Client: A proline sits just ahead of an exposed strand on this target, a universal stress protein from Candidatus Tectomicrobia, and a 64-residue minibinder is modelled against it.

The target sequence is MVMAAQHFLVPIDFSEYANQALDYALTLAGKLDAQITLLHVIQSLPLGGADMGVALPYAYLQDLEAEIMQNMEAYRAKVVNAGLEADITVVHGVPFHEILETAKTHKVDLIIMGTHGRTGLQHVLLGSVAEKVVRLAPCPVLVVRQPTVVPVL

The starting binder is MKKFFEYFKNNPERFELFRKIMEILLKDFPDWALFDGSVIIYVGGEEIDVEEFYKEYIKERREQ

Computed backbone of the complex, before any changes:
């Protein structure tokens, strides 16, 4: 029986929060036969018309992007090993903006993401990226966080 | 739940997918994940009350 394709978006920033988000995505997608887009946003620094004769070394940028893609392929391998379809999207920009744009252009049915990135503070309920995505997303957002030691009363 | 209904208005396929997602989260994941805040679901910027959703749309709501 062929079912309509469902499409989940999992933003990856290589944090433990993103790893946990992917684990939830694998279980959900496996039961719903959904495909997964793994998105990494290379956060662009504003380098506008600041031409001081300082050009980013082209070889350094190529090495950085290759390392990012290799790390993304490890995530994709995990999805494929679970028997699911995955693709990788790597873009430059502002993380929450690119997450939202990807959700719109790929007609994503669910965003599954961590509450915090690599530098997030655990006592804050939502990190800055997650807070903006939750507020503005065109689809439901499942936010994954690590369990706390003390239950919330 | 006001923005929740507006998000699903005129789109029963969208609601059914969401109901299935919630059903999986409630029935196939460890109970500790839902009760200790490991997973939070937002629709239209509003947090979904998982227990209330379960009671209303999932828990043995057979053809009543």
């Amino acid at each position: 029986m062929v079912m309509a394709a469902q499409h989940f978006l999992v933003p990856i920033d290589f944090s433990e929060y993103a790893n946990q988000a992917l684990d939830y995505a694998l279980t959900l997608a496996g039961k719903l036969d959904a495909q997964i887009t793994l998105l990494h946003v290379i956060q662009s620094l504003p380098l506008g018309g600041a031409d001081m004769g300082v050009a980013l070394p082209y070889a350094y940028l190529q090495d950085l992007e290759a390392e990012i893609m290799q790390n993304m392929e490890a995530y994709r391998a995990k999805v494929v090993n679970a028997g699911l379809e995955a693709d990788i999207t790597v873009v430059h920009g502002v993380p929450f903006h690119e997450i939202l744009e990807t959700a719109k252009t790929h007609k994503v049915d669910l965003i599954i993401m961590g509450t915090h990135g690599r530098t997030g503070l655990q006592h804050v309920l939502l990190g800055s990226v997650a807070e903006k995505v939750v507020r503005l997303a065109p689809c439901p957002v499942l936010v994954v966080r690590q369990p706390t030691v003390v239950p919330v009363l | 739940m006001k923005k929740f209904f507006e998000y699903f208005k005129n789109n029963p396929e969208r609601f059914e997918l969401f109901r299935k997602i919630m059903e999986i989260l409630l029935k196939d994941f460890p109970d500790w994940a839902l009760f200790d805040g490991s997973v939070i679901i937002y629709v239209g910027g509003e947090e979904i009350d998982v227990e209330e959703f379960y009671k209303e749309y999932i828990k043995e709501r057979r053809e009543q």

How do they fit together?

Consultant: Everything I describe, structures and outcomes alike, comes from a prediction model, and real binding may differ. That proline is the target's Pro140, covered by binder Tyr7, Phe18 and Val43. The binder's strand pairs with the target's through backbone hydrogen bonds to Val141 and Val143. Its second helix lies against target Leu28, Lys31 and Leu32. This design is our baseline until a mutant beats it.

Client: What happens with W32V and Y42W in the binder?

Consultant: Predicted binding is essentially unchanged. Binder position 32, in the third helix, has no steady target contact with either residue. On the strand, Trp42 keeps the tyrosine's contacts with target Val134, Val141 and Val143, and its larger ring also reaches Leu126, with no evident benefit.

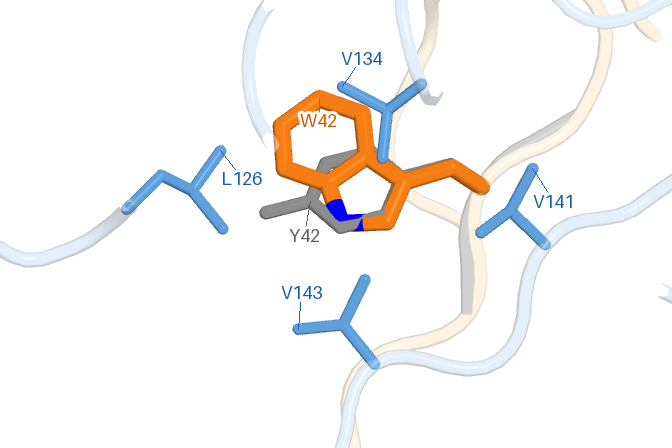
Y42W beside Leu126, Val134, Val141 and Val143, with the old side chain gray, the new one orange and target residues blue. Here and below, any dashes link polar atoms that lie close in one sampled model; the text goes by what most predictions agree on, which may be fewer bonds.

Client: And F29I with S38D?

Consultant: The pair is predicted to be tolerated. In a binder loop, Ile29 still touches target Tyr24 but loses the phenylalanine's contact with Thr27. Asp38 keeps the serine's hydrogen bond to target Arg145, which runs between backbones and so needs no particular side chain.

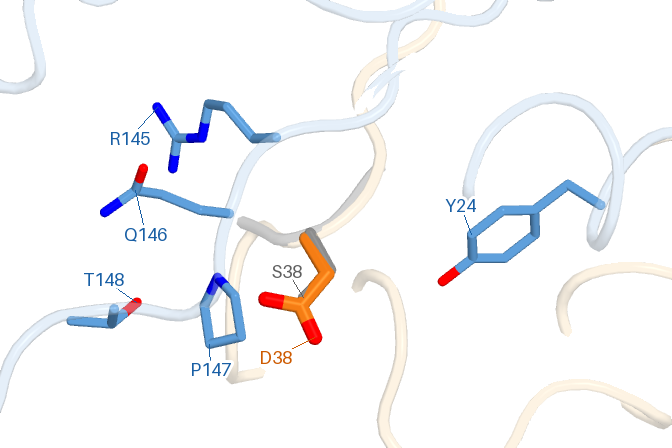
S38D near target Tyr24, Arg145 and Pro147.

Client: How about F29A and I40R?

Consultant: Predicted binding stays about the same. Ala29 has no steady target contact, and the salt bridge from binder Asp28 to target Lys31 disappears. Arg40 keeps the strand's backbone bond to target Val143 but no longer rests on Arg145. This baseline seems able to spare those side-chain contacts.

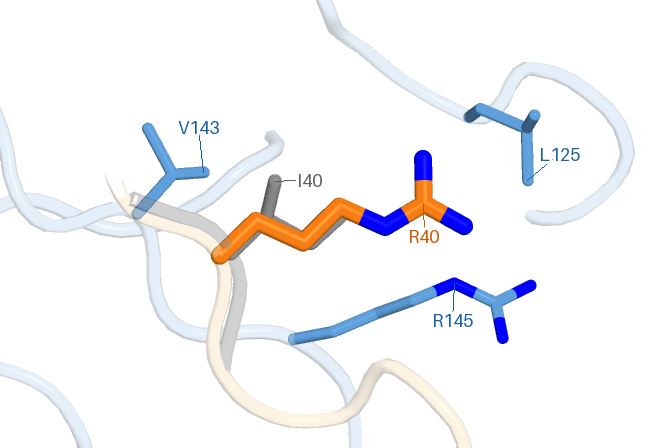
I40R with target Leu125, Val143 and Arg145.

Client: What does I40W with Y42F do?

Consultant: It leaves predicted binding unchanged. Trp40 retains the isoleucine's contacts and spreads onto target Thr115, Leu125 and Leu126, while Phe42 makes the same contacts as the tyrosine. Covering more of the target is no guarantee of a better design.

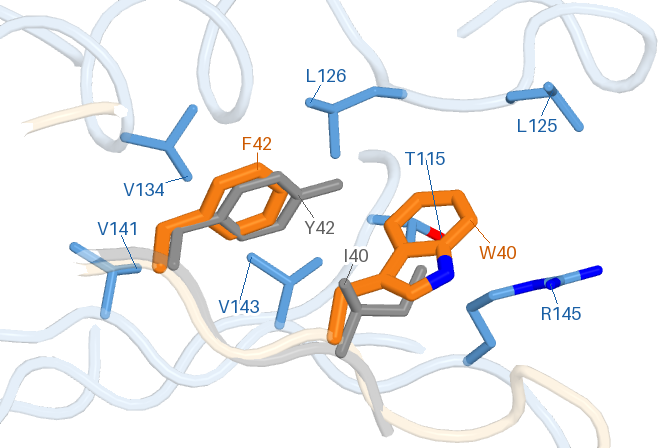
I40W and Y42F among target Thr115, Leu125, Leu126, Val134 and Val143.

Client: What about A33V and G37W?

Consultant: These substitutions are predicted to be tolerated. Binder Ala33 only grazes target Tyr24, and valine makes no steady contact. Loop residue Trp37 gains a backbone hydrogen bond to target Arg145, and binder Tyr7 gains one to Pro138. Meanwhile binder Ile21 leaves target Leu28 and Leu110, so gains and losses may cancel.

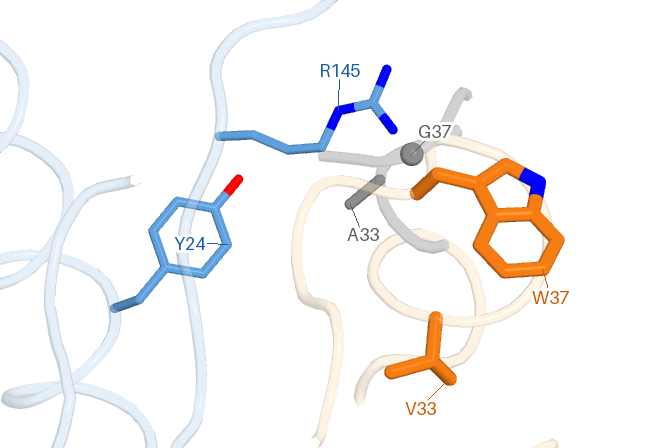
G37W and A33V with target Tyr24 and Arg145.

Client: And I41L with G45K?

Consultant: Predicted binding is reduced. Leu41 on the strand and Lys45 in the following loop settle against target Leu142 and Arg135 respectively, which the old residues only brush. However, binder Phe18 loses target Pro140. That loss could matter, as could placing a positive lysine beside an arginine, but this mutant cannot separate the causes.

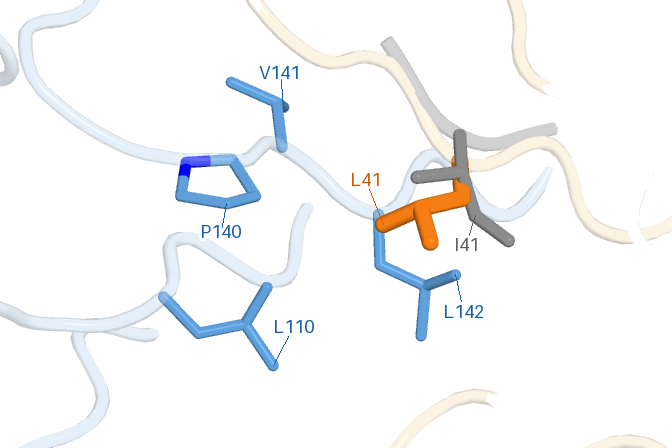
I41L beside target Leu110, Pro140, Val141 and Leu142.

Client: How does V39A with Y42F fare?

Consultant: Predicted binding holds level. Shortening the binder's strand residue to Ala39 keeps target Tyr24 within reach but gives up Leu142, and Phe42 again reproduces the tyrosine's contacts. Here the pair can afford a little less hydrophobic packing.

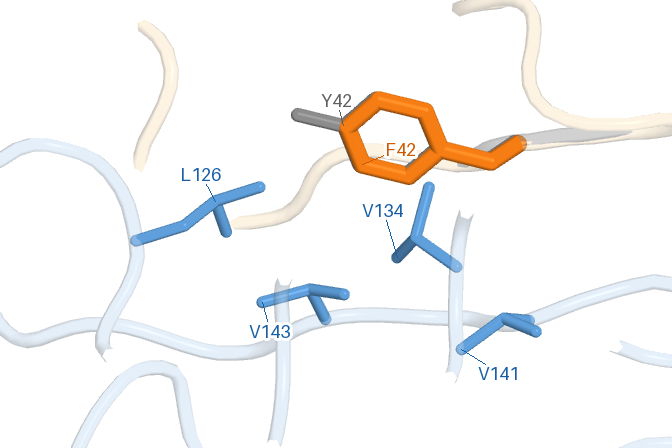
Y42F with target Leu126, Val134, Val141 and Val143.

Client: What about I24V and I41K?

Consultant: This mutant is predicted to be severely damaging. The model finds no reliable placement for the binder, so there are no new contacts to read. In the baseline, binder Ile24 lies on target Leu28, Lys31 and Leu32, and Ile41 sits near Val141 and Leu142. Putting a charge in those greasy surroundings is a plausible cause, though both positions change.

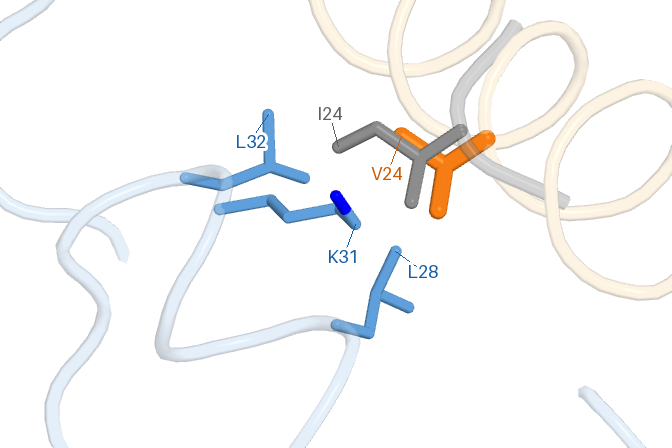
I24V with target Leu28, Lys31 and Leu32.

Client: And L17R with I24V?

Consultant: Predicted binding is improved, and this becomes the baseline. In the second helix, binder Leu17 simply lies against target Gln6 and Asp109. Arg17 forms a salt bridge with Asp109, hydrogen bonds to the backbone of Ala4 and Ala5, bonds to Gln6 through its own backbone, and touches Met3. A long, charged hydrogen-bond donor suits these polar loops and probably drives the gain. Val24 keeps the isoleucine's partners, which points to Lys41 as the earlier problem.

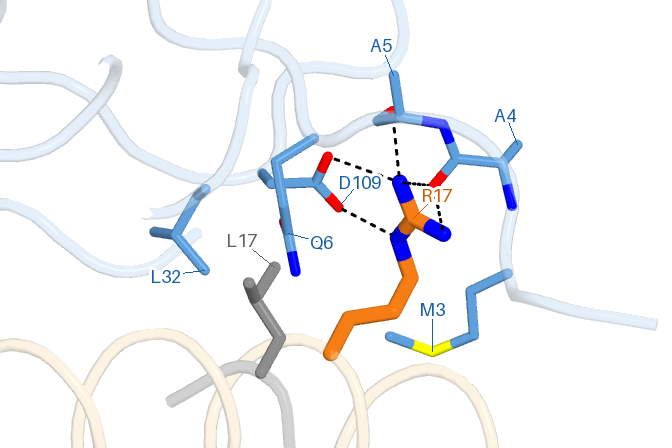
L17R with target Met3, Ala4, Ala5, Gln6 and Asp109.

Client: What do Y7F and S38Y do?

Consultant: Together they are predicted to be tolerated, so we keep the baseline. In the first helix, Phe7 stays on target Pro138, Cys139 and Pro140 but lacks the hydroxyl that bonds to Pro138's backbone. Tyr38 trades the serine's hydrogen bond and packing with target Tyr24 for contact with Pro147, keeping the backbone bond to Arg145.

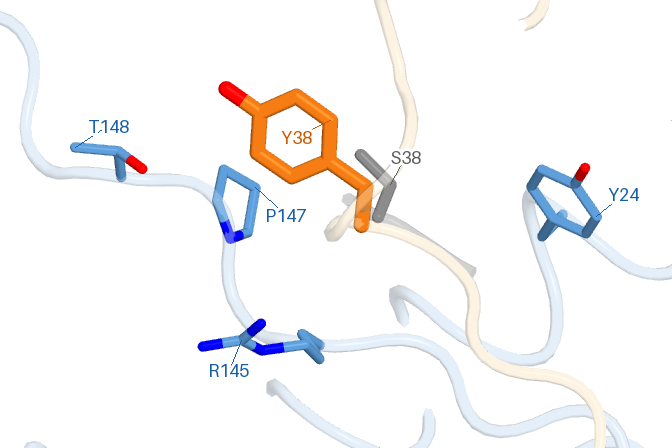
S38Y with target Tyr24, Arg145 and Pro147.

Client: How about E16D and L25F?

Consultant: The combination is predicted to be damaging. Both lie in the binder's second helix. Glu16 hardly reaches target Met3, and Asp16 makes no steady contact. Leu25 only brushes target Leu28, whereas Phe25 meets Leu142, and binder Ser38 stops packing against Tyr24. The ring may crowd the interface, or aspartate may weaken the helix.

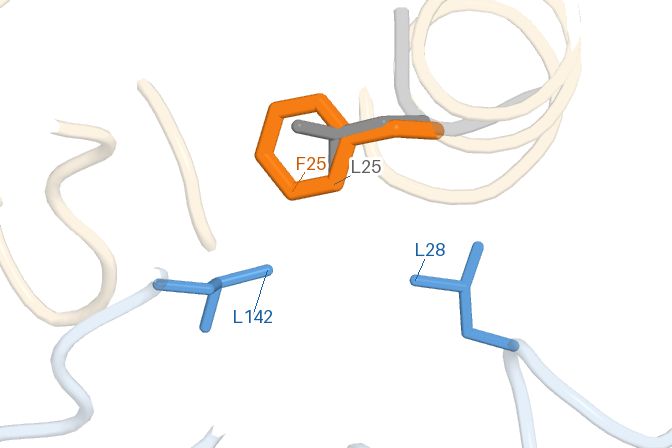
L25F beside target Leu28 and Leu142.

Client: And F18L with I40L?

Consultant: Predicted binding is reduced, although Leu18 still touches target Pro140 and Leu40 keeps Val143 and Arg145. Other contacts shift both ways, so they offer no clear explanation. Leucine may cover a proline less well than an aromatic ring does, and it favors strands less than isoleucine.

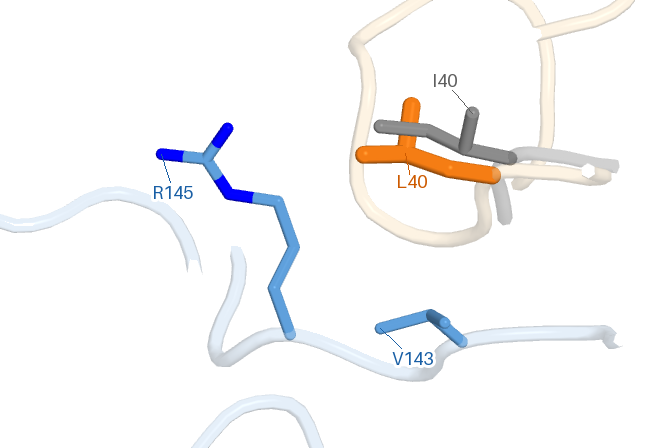
I40L with target Val143 and Arg145.

Client: What about Y7F with Y42F?

Consultant: This pair is predicted to be advantageous, and both substitutions join the baseline. Phe7 keeps target Pro138 and Cys139 but loses its hydrogen bond and its contact with Pro140, which binder Phe8 now takes up. Phe42 retains the tyrosine's contacts. Removing hydroxyls may suit these largely nonpolar patches, but each substitution also appears in mutants that make no difference, so neither gets sole credit.

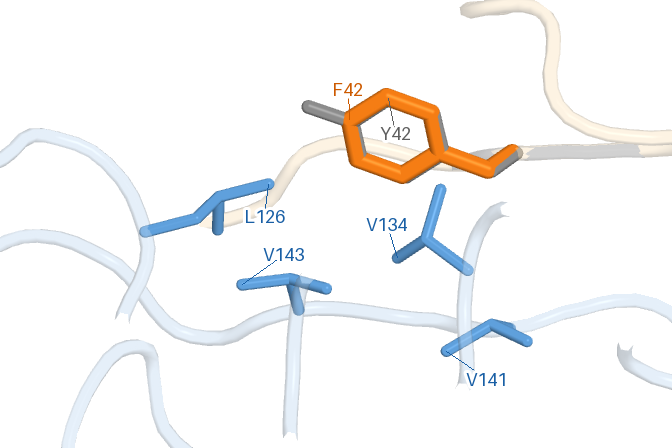
Y42F against target Leu126, Val134, Val141 and Val143.

Client: How do K20E and D28L fare?

Consultant: They reduce predicted binding. In the second helix, Glu20 exchanges the lysine's contact with target Met3 for Leu32 and a hydrogen bond to Gln6. Binder Leu28 lies on target Thr27, Leu28 and Lys31, where the aspartate only skims Lys31. But binder Phe29 loses target Leu28 and Lys31, and Trp32 loses Tyr24, so the leucine may merely displace its neighbors.

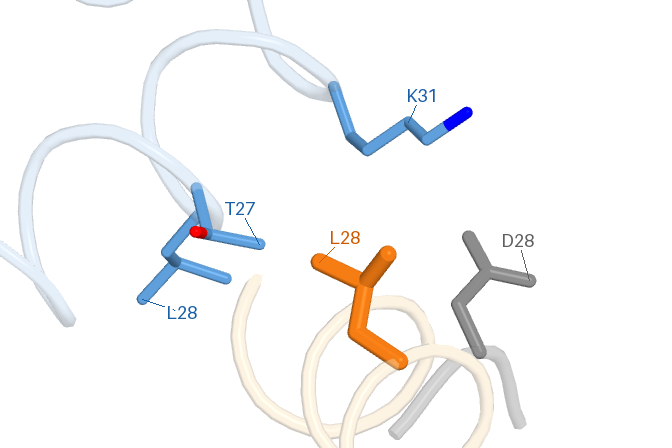
D28L against target Thr27, Leu28 and Lys31.

Client: And S38N with I40R?

Consultant: Predicted binding is reduced here too. The backbone bonds survive, but Asn38 loses the serine's hold on target Tyr24, and Arg40 loses the packing against Arg145. Binder Phe8 also leaves target Pro140. Arg40 and other replacements for Ser38 are tolerated in earlier mutants, so the cost may depend on the combination or on this baseline.

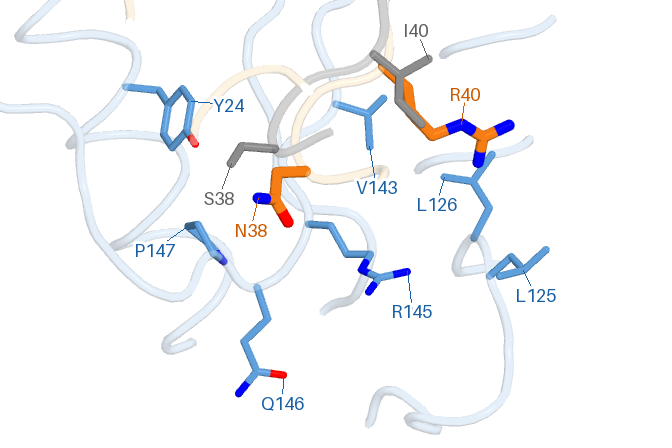
S38N and I40R near target Tyr24, Val143 and Arg145.

Client: What happens with I40F and V43S?

Consultant: Predicted binding is sharply reduced. Phe40 keeps the isoleucine's contacts and Ser43 still touches target Pro140, but binder Gly45 loses its backbone bond to Val134, and Phe29 leaves Leu28. Since an even larger tryptophan is tolerated at 40 in an earlier mutant, I suspect the small, polar serine, which may anchor the loop poorly against the proline.

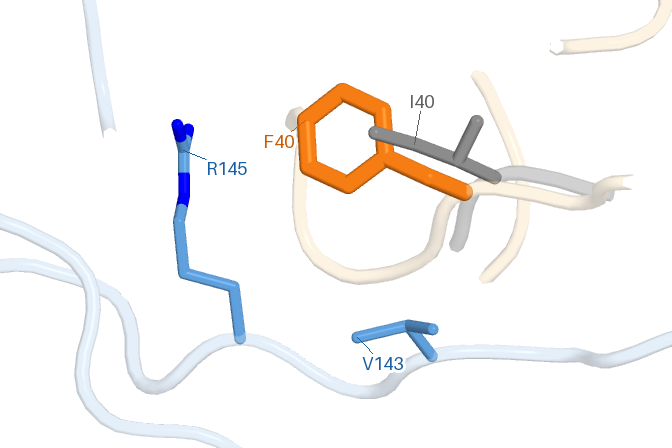
I40F with target Val143 and Arg145.

Client: What about E13I and R17L?

Consultant: They are predicted to be highly damaging. Binder position 13, in the second helix, goes from grazing target Met3 to no steady contact. Leu17 still meets target Met3 and Gln6 but cannot form the salt bridge to Asp109 or the side-chain bonds to Ala4 and Ala5. This mirrors the gain with L17R and supports a major role for arginine, although Ile13 may contribute.

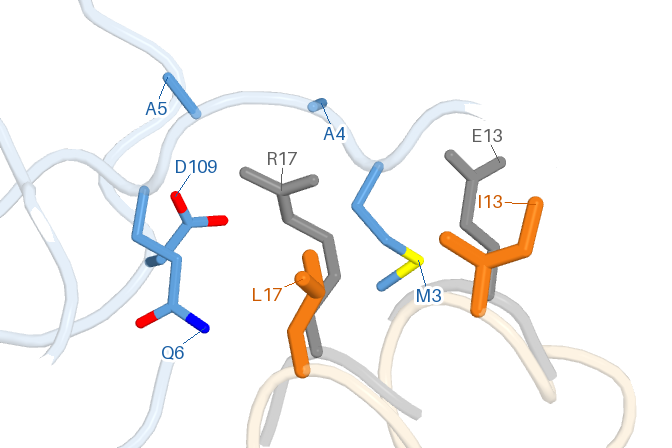
R17L and E13I with target Met3, Ala4, Ala5, Gln6 and Asp109.

Client: And V39I with F42Y?

Consultant: Predicted binding is reduced, yet both strand residues keep their partners: target Tyr24 and Leu142 for Ile39, and Val134, Val141 and Val143 for Tyr42. Elsewhere, binder Phe7 replaces Phe8 on target Pro140, and Trp32 leaves Tyr24. The added methyl or hydroxyl may disturb the fit, but the contacts do not say which.

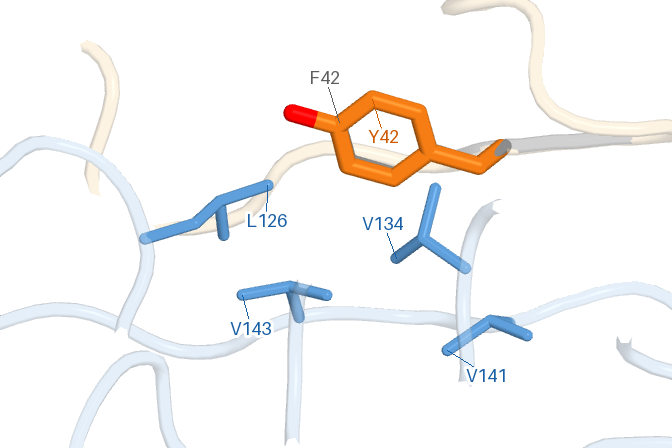
F42Y with target Leu126, Val134, Val141 and Val143.

Client: How about F29A with F42Y?

Consultant: This mutant is predicted to be damaging. Tyr42 keeps its contacts, but Ala29 gives up target Thr27, Leu28 and Lys31, and binder Ser38 loses Tyr24. F29A is tolerated alongside I40R in the starting design, so either the ring matters more in this baseline or the restored hydroxyl at 42 carries a cost.

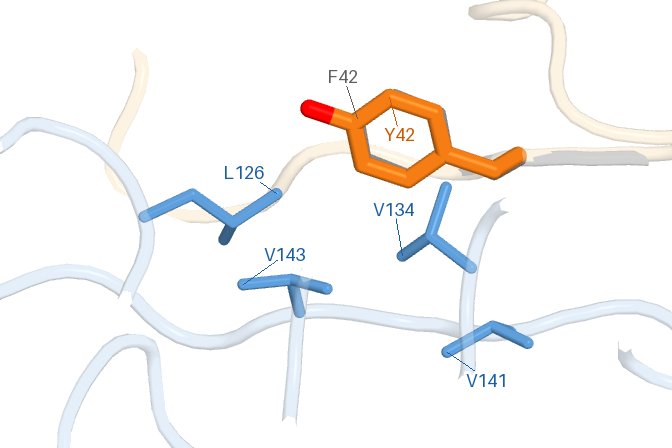
F42Y beside target Leu126, Val134, Val141 and Val143.

Client: Which design comes out best overall?

Consultant: The one carrying Y7F, L17R, I24V and Y42F. Its predicted binding is greatly improved over the start, and its interface is modelled with confidence.

Its sequence is MKKFFEFFKNNPERFERFRKIMEVLLKDFPDWALFDGSVIIFVGGEEIDVEEFYKEYIKERREQ

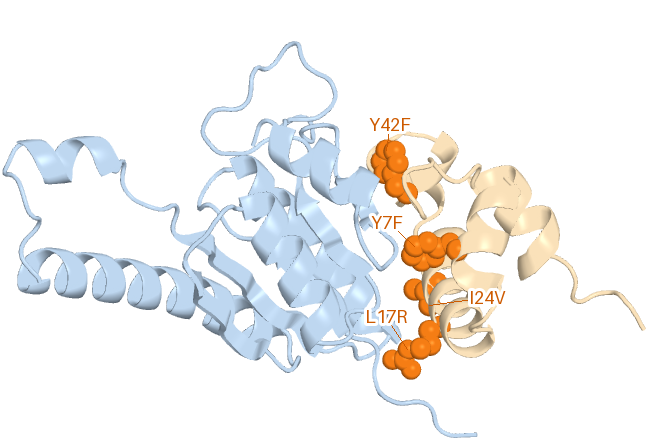
The final complex, with the target pale blue, the binder pale orange and side chains that differ from the start as orange spheres.

Client: So what does this target want from a binder?

Consultant: The predictions favor arginine at binder position 17, reaching target Asp109 and the backbone of Ala4 and Ala5. They also favor a strand paired with target Val141 and Val143, held at its flanks by backbone bonds to Arg145 and Val134. On that strand, Ile41 sits against target Leu142, and 42 takes an aromatic ring, with phenylalanine preferred in the later designs.

Around target Pro138 to Pro140 they favor nonpolar cover from binder Phe7, Phe8, Phe18 and Val43. The target's helix is met by the binder's aliphatic Ile21 and Val24 and aromatic Phe29 and Trp32. Binder positions 38 and 40 accept varied side chains, though not in every combination.

The changes most worth avoiding are a charge at 41, serine at 43 and loss of Arg17, bearing in mind that each is seen only alongside another substitution. Bulk added just to touch more of the target brings no predicted gain in these mutants.